Engineer: What surface does this minibinder cover on its target, bacterial 2-amino-4-hydroxy-6-hydroxymethyldihydropteridine pyrophosphokinase?

Target sequence: MKHEKVIAAVAIGSNLSQPYYNLLTAENHLLALRESTNFRFSPIYKTAPIDSTGAPDYLNAVVVFETSLTPVVLLTELLSIETLNGRKRSFVNAPRTLDLDLLLYGDKIISTENLIVPHPRFHKRFFVLTPLNDLLPETQHPLLKASINELEQRLQTLYEKEKYISHFDQTFRSVSTNIH

Starting binder, 76 residues: MKVEIDEIEKEDLLILQARATKGDDELWLMAIYNPRLGARLFVFDGNGRLIEFIRAKDKEEARKLLKEVIEEFARR

Co-folded model of the target and the binder:
Amino acid sequence: MKHEKVIAAVAIGSNLSQPYYNLLTAENHLLALRESTNFRFSPIYKTAPIDSTGAPDYLNAVVVFETSLTPVVLLTELLSIETLNGRKRSFVNAPRTLDLDLLLYGDKIISTENLIVPHPRFHKRFFVLTPLNDLLPETQHPLLKASINELEQRLQTLYEKEKYISHFDQTFRSVSTNIH
Amino acid sequence: MKVEIDEIEKEDLLILQARATKGDDELWLMAIYNPRLGARLFVFDGNGRLIEFIRAKDKEEARKLLKEVIEEFARR
Repeated sequence: MKHEKVIAAVAIGSNLSQPYYNLLTAENHLLALRESTNFRFSPIYKTAPIDSTGAPDYLNAVVVFETSLTPVVLLTELLSIETLNGRKRSFVNAPRTLDLDLLLYGDKIISTENLIVPHPRFHKRFFVLTPLNDLLPETQHPLLKASINELEQRLQTLYEKEKYISHFDQTFRSVSTNIH
Repeated sequence: MKVEIDEIEKEDLLILQARATKGDDELWLMAIYNPRLGARLFVFDGNGRLIEFIRAKDKEEARKLLKEVIEEFARR
């Protein structure tokens, strides 16, 4: 069913196999999403694990775009991209290497068995808030009634941001003017 | 030398991916087409850093460039 255009925000993450390679793979898939336009990709961030378990650092970013895909169809497309990236590649029998999470879908509040929007934990995570703040600082969280910028400021009262997140020195290739 | 290749192609998308390994050296390659970026070849080293980027005329040239990079890697 056709849906009115909204602004969707999607978190992109990878920490296995070739994280930057995986993010560029995701970029190409996302740019080919049907019924979607006006893509903007954030800077890429390197984020440390919460503890010292030996887990590799993540590369994290956010994309925002206009879409007329319904929330369920958009979710299905994102899961398909993850599955394609996580299936056995010709060169490595690797586990899931890409995470795509729907953060926002316009100002909608969706709570079903298969989809919760806004994503229930993004306001607690620098690896989402920082890149989302780069793109949508003034956007209101529909449940929390605070802007993305305010949410990041609140999180900074609890945690030293610099311990958790830093800029990565490479960028998405569709973005020619962003600062590295 | 070992080469692993995988391809996804749809009407408006090509993602042709390859990993070439030779001893301790490896390359990860991606030849792509999409309507917003056009046709391109990306070459990554074994540490995941982008070391080469080539704009291609079309899907066919991107495929050809990928094969040429692999062939050159085999010879060094």

Analyst: The binder's strands lie across the target helix bearing Tyr20, Tyr21, Leu24, Asn28 and Leu31, and reach the target's Leu84 and Arg173. Structures and outcomes alike are computed, without experimental confirmation.

Engineer: Each step alters the best design so far. Glu4→Phe replaces a residue on the binder's first strand with no steady target contact. What happens to binding?

Analyst: No predicted effect. Phenylalanine finds no lasting partner either, which probably explains it. Glu4 stays.

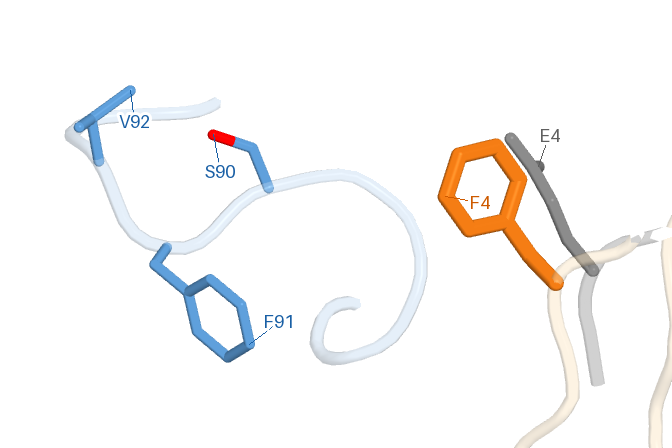
Glu4→Phe, with the old side chain gray, the new one orange and target residues Ser90, Phe91 and Val92 blue. Dashes in these pictures mark polar contacts in a single prediction; the description keeps to bonds found in a majority of the models.

Engineer: Binder Phe42, on the fourth strand, rests against the target's Leu24 and Arg173. What is your estimate for Phe42→Leu?

Analyst: It is predicted to improve binding, and is carried forward. Leucine keeps only the Arg173 contact. Elsewhere, binder Leu13 and the Leu14 backbone gain contact with target Asn28, and binder Ile15 with target Thr25, while binder Asp6 loses its salt bridge to target Arg87. A smaller side chain may let the sheet settle against the helix.

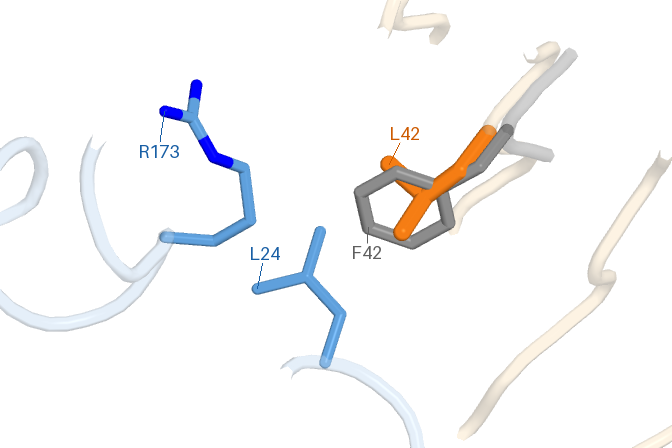
Phe42→Leu with target Leu24 and Arg173.

Engineer: Binder Ile32, on the third strand, leans on target Asn28. How does Ile32→Ala rank against the best design so far?

Analyst: Above it in predicted binding, so alanine is kept. It only grazes Asn28, which also loses its hydrogen bond to binder Leu14 and its packing with binder Asn34. The contacts don't explain the gain, though a branched hydrocarbon may crowd that polar target residue.

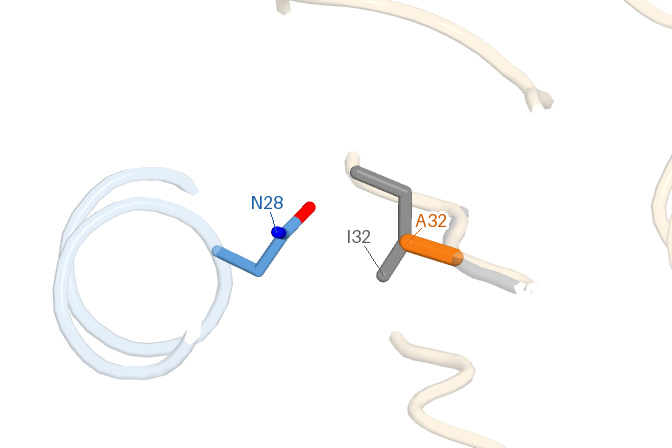
Ile32→Ala with target Asn28.

Engineer: On the binder's first strand, Ile8 meets target Leu84. Does Ile8→Ser help or hurt?

Analyst: It hurts predicted binding, so Ile8 stays. Serine hardly reaches Leu84, and binder Asn34 slips off target Leu31, although new hydrogen bonds form with target Asn28. A small hydroxyl side chain is probably a poor substitute for hydrocarbon against leucine.

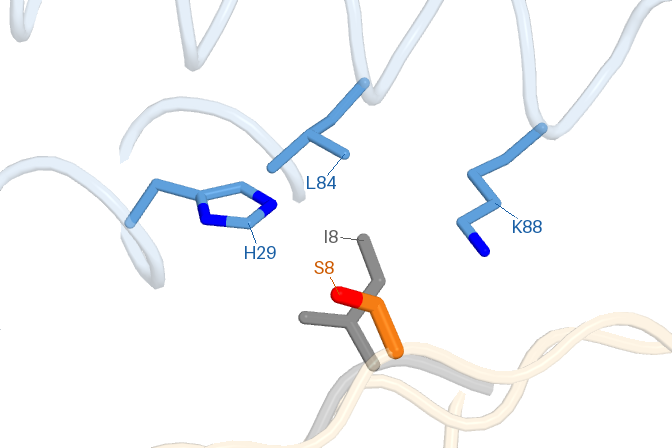
Ile8→Ser with target His29, Leu84 and Lys88.

Engineer: Gly48, in a binder loop, hydrogen-bonds through its backbone to target Gln18. What does Gly48→Tyr do to binding?

Analyst: It is predicted to impair it greatly, and glycine stays. Tyrosine lies against target Ser17, Gln18 and Pro19 and bonds to the Ser17 backbone. However, the backbone bonds from binder positions 46 and 48 to Gln18 disappear, as does binder Pro35's contact with target Ala32. Glycine may permit a loop shape whose loss the added contacts cannot make up for.

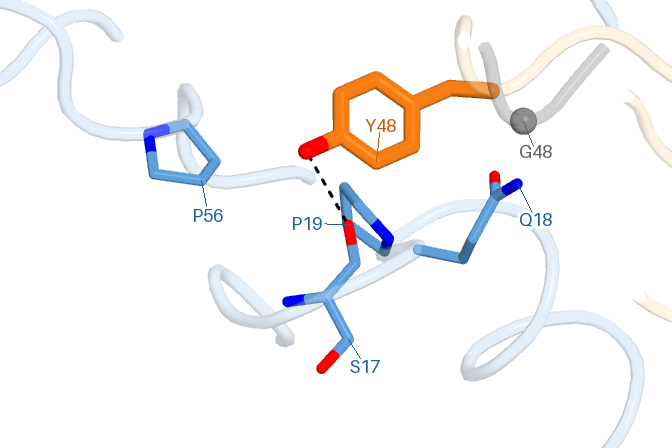
Gly48→Tyr with target Ser17, Gln18, Pro19 and Pro56.

Engineer: Binder Pro35 sits in a loop against target Ala32. Would Pro35→Phe improve, impair or maintain binding?

Analyst: It is expected to impair it, so proline remains. The new ring only brushes target Leu31 and Ala32. Hydrogen bonds to target Asn28 are gained, but binder Leu37 loses target Arg173. Compact, rigid proline probably fits this turn better.

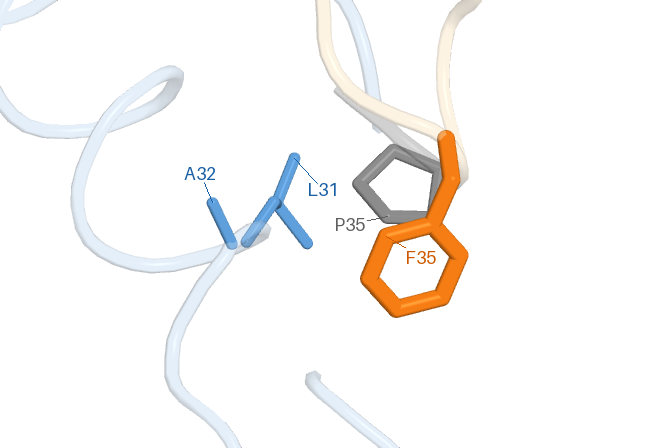
Pro35→Phe with target Leu31 and Ala32.

Engineer: Asn47, in a binder loop, scarcely meets target Gln18. Where does Asn47→Asp rank?

Analyst: Level with the best design so far in predicted binding, and it is not adopted. Aspartate is just as peripheral, so its charge seems to have little to act on.

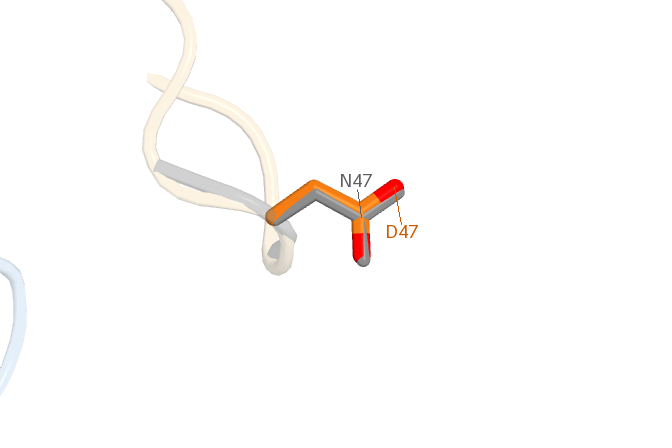
Asn47→Asp, with no target residue near enough to draw.

Engineer: Binder Phe53, on the fifth strand, lies against target Arg173. Does Phe53→Glu help or hurt?

Analyst: It helps predicted binding and is carried forward. Glutamate still lies along Arg173 and adds a salt bridge to it, while binder Leu37 gains target Ile179. Pairing with the arginine's positive charge is the likely benefit.

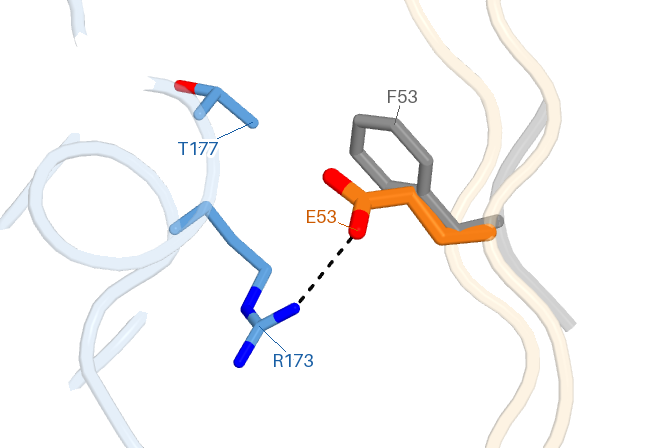
Phe53→Glu with target Arg173 and Thr177.

Engineer: Binder Asp12, a loop residue, skims target Ala32. What does Asp12→Glu do to binding?

Analyst: No effect is predicted, so Asp12 stays. Glutamate retains the charge and the marginal contact, and its extra length apparently reaches nothing useful.

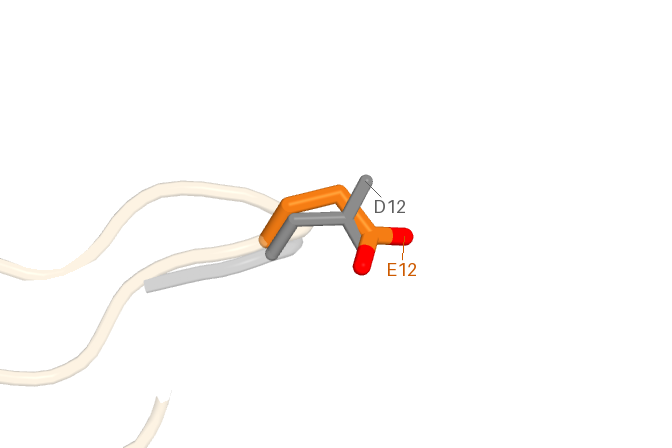
Asp12→Glu, with no target residue near enough to draw.

Engineer: Asn34, on the binder's third strand, hydrogen-bonds to target Asn28 and touches target Leu31. What do you estimate for Asn34→Tyr?

Analyst: A large loss in predicted binding, so asparagine remains. Tyrosine presses against both residues without the hydrogen bond. Binder Pro35 gains target Leu31, but binder Leu13, Ile15 and Arg36 lose target His29, Thr25 and Leu31 respectively. The bulky ring probably both removes a polar pairing and pries the sheet from the helix.

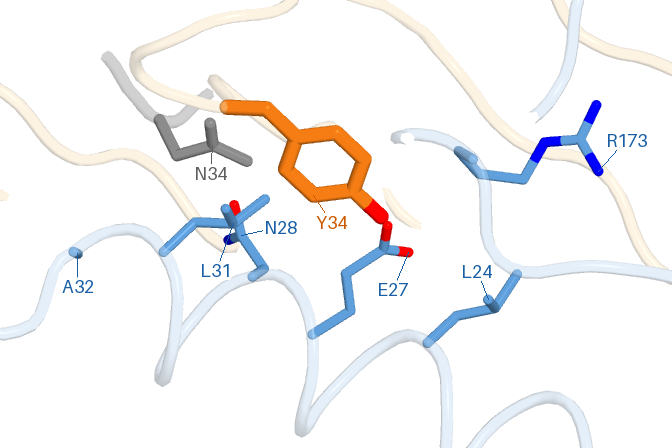
Asn34→Tyr with target residues including Asn28 and Leu31.

Engineer: The backbone of Gly46, in a binder loop, hydrogen-bonds to target Gln18. How does Gly46→Asn rank?

Analyst: About level in predicted binding, and glycine stays. Asparagine loses the bond and hardly meets Gln18, suggesting that this bond alone is dispensable.

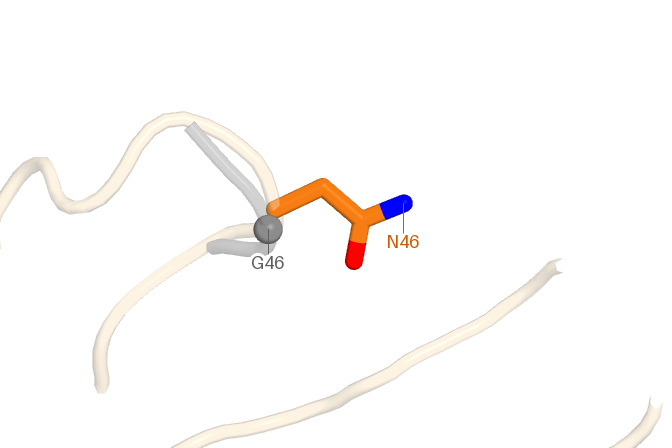
Gly46→Asn, with no target residue near enough to draw.

Engineer: Back at binder Ile8, against target Leu84, does Ile8→Val help or hurt?

Analyst: Neither, by prediction, so isoleucine remains. Valine holds on to Leu84, though binder Leu37 loses target Ile179. Taken with serine's result, this suggests that a hydrophobic contact matters more than the exact length.

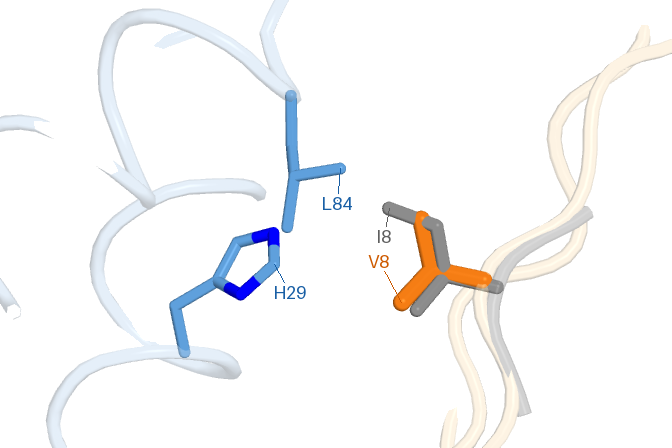
Ile8→Val with target His29 and Leu84.

Engineer: Binder Leu50, in a loop, touches target Tyr20 and Arg173, and its backbone bonds to target Gln170. What does Leu50→Pro do?

Analyst: It has no clear effect on predicted binding and is not kept. Proline rests against Tyr20 and Gln170, giving up Arg173 and the hydrogen bond. Binder Arg49 loses target Asp169 and Gln170, and binder Glu53 its packing against Arg173. The contacts don't explain why these losses are tolerated.

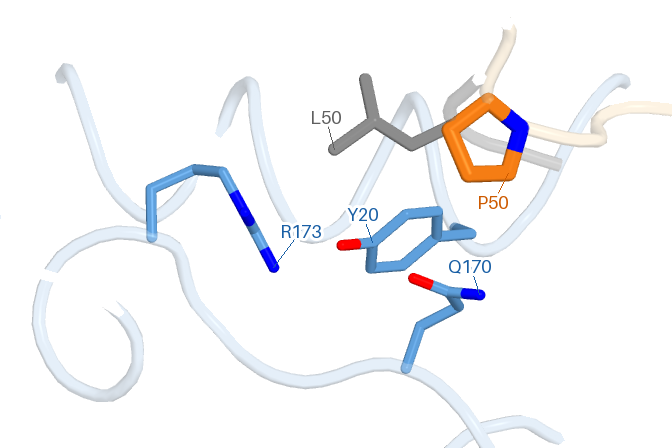
Leu50→Pro with target Tyr20, Gln170 and Arg173.

Engineer: Starting from the same leucine and its contacts, what is your estimate for Leu50→Met?

Analyst: It is expected to maintain binding, and Leu50 stays. Methionine reproduces leucine's contacts, probably because it is similarly sized and hydrophobic.

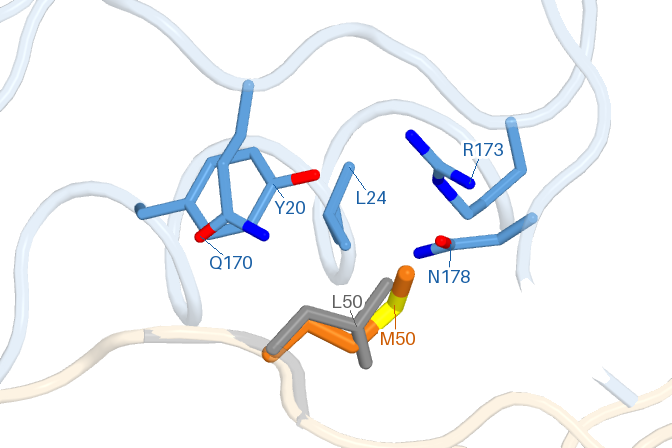
Leu50→Met with target residues including Tyr20, Gln170 and Arg173.

Engineer: Next door, binder Arg49 forms a salt bridge with target Asp169 and touches target Gln170. Where does Arg49→Phe rank?

Analyst: Level with the best design so far in predicted binding, so arginine remains. The ring lies against target Phe168 and Gln170. That may offset the lost salt bridge, or the bridge may matter little, as the proline step suggests.

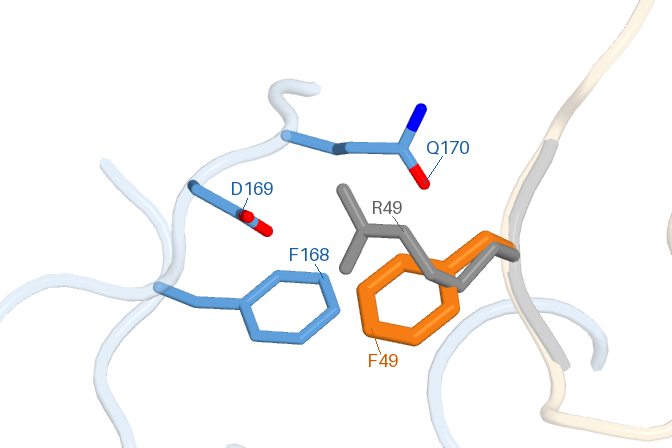
Arg49→Phe with target Phe168, Asp169 and Gln170.

Engineer: Trp28, on the binder's third strand, covers target Gln18 and Tyr21. Does Trp28→Tyr help or hurt?

Analyst: Neither, as modelled, and tryptophan stays. Tyrosine meets the same residues, so a smaller aromatic ring seems sufficient.

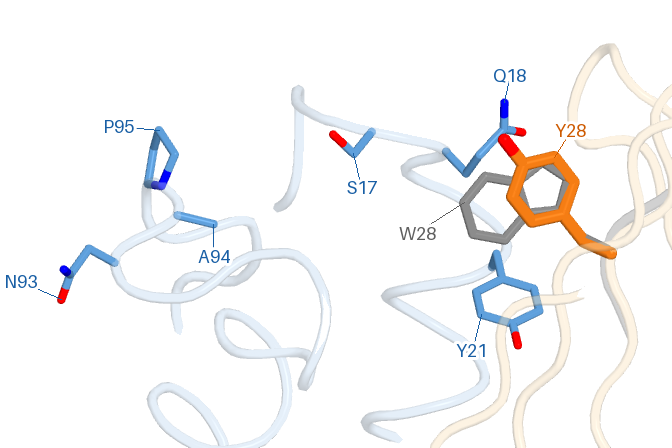
Trp28→Tyr with target residues including Gln18 and Tyr21.

Engineer: Binder Glu53 lies along target Arg173 and pairs with its charge. What does Glu53→Gln do to binding?

Analyst: No clear effect is predicted, and glutamate stays. Glutamine loses the salt bridge and only grazes Arg173, and binder Leu37 loses target Ile179. So the bridge alone cannot explain the earlier gain; exchanging phenylalanine for a flexible polar side chain may be what counts.

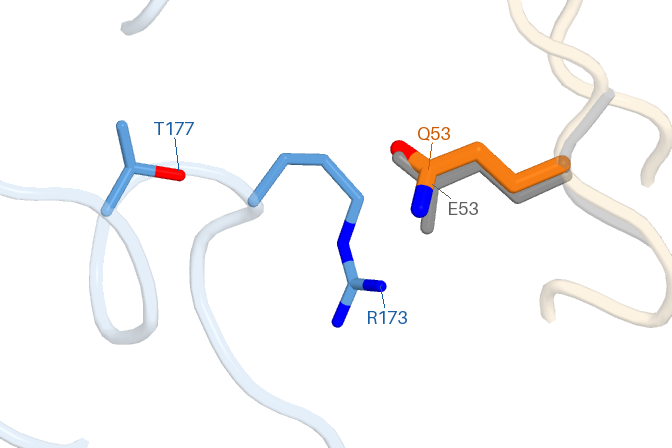
Glu53→Gln with target Arg173 and Thr177.

Engineer: Which design ranks best overall?

Analyst: The one with the replacements Phe42→Leu + Ile32→Ala + Phe53→Glu. Its predicted binding is far better than the start's, and its interface is modelled with confidence.

Final binder: MKVEIDEIEKEDLLILQARATKGDDELWLMAAYNPRLGARLLVFDGNGRLIEEIRAKDKEEARKLLKEVIEEFARR

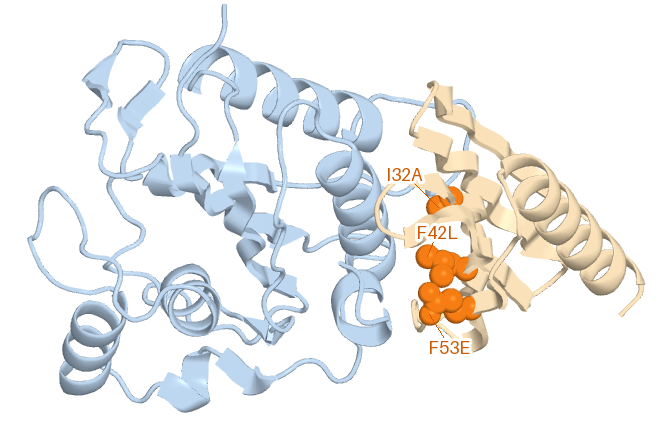
The final complex, with the target pale blue, the binder pale orange and the side chains of Leu42, Ala32 and Glu53 as orange spheres.

Engineer: What does this target want from a binder?

Analyst: The predictions favor a largely hydrophobic sheet over the target helix, carried by binder Leu13, Ile15, Met30, Leu37 and Phe44, with tryptophan or tyrosine at 28. They favor modest side chains within that face: leucine at 42, alanine at 32, and asparagine at 34 to bond with target Asn28. Around it, they favor isoleucine or valine at binder position 8 against target Leu84, proline at 35, glycine at 48, and glutamate or glutamine at 53 beside target Arg173. Binder positions 4, 12, 46, 47, 49 and 50 tolerate the replacements tried. The predictions argue against serine at 8, phenylalanine at 35 and, most strongly, tyrosine at 34 or 48.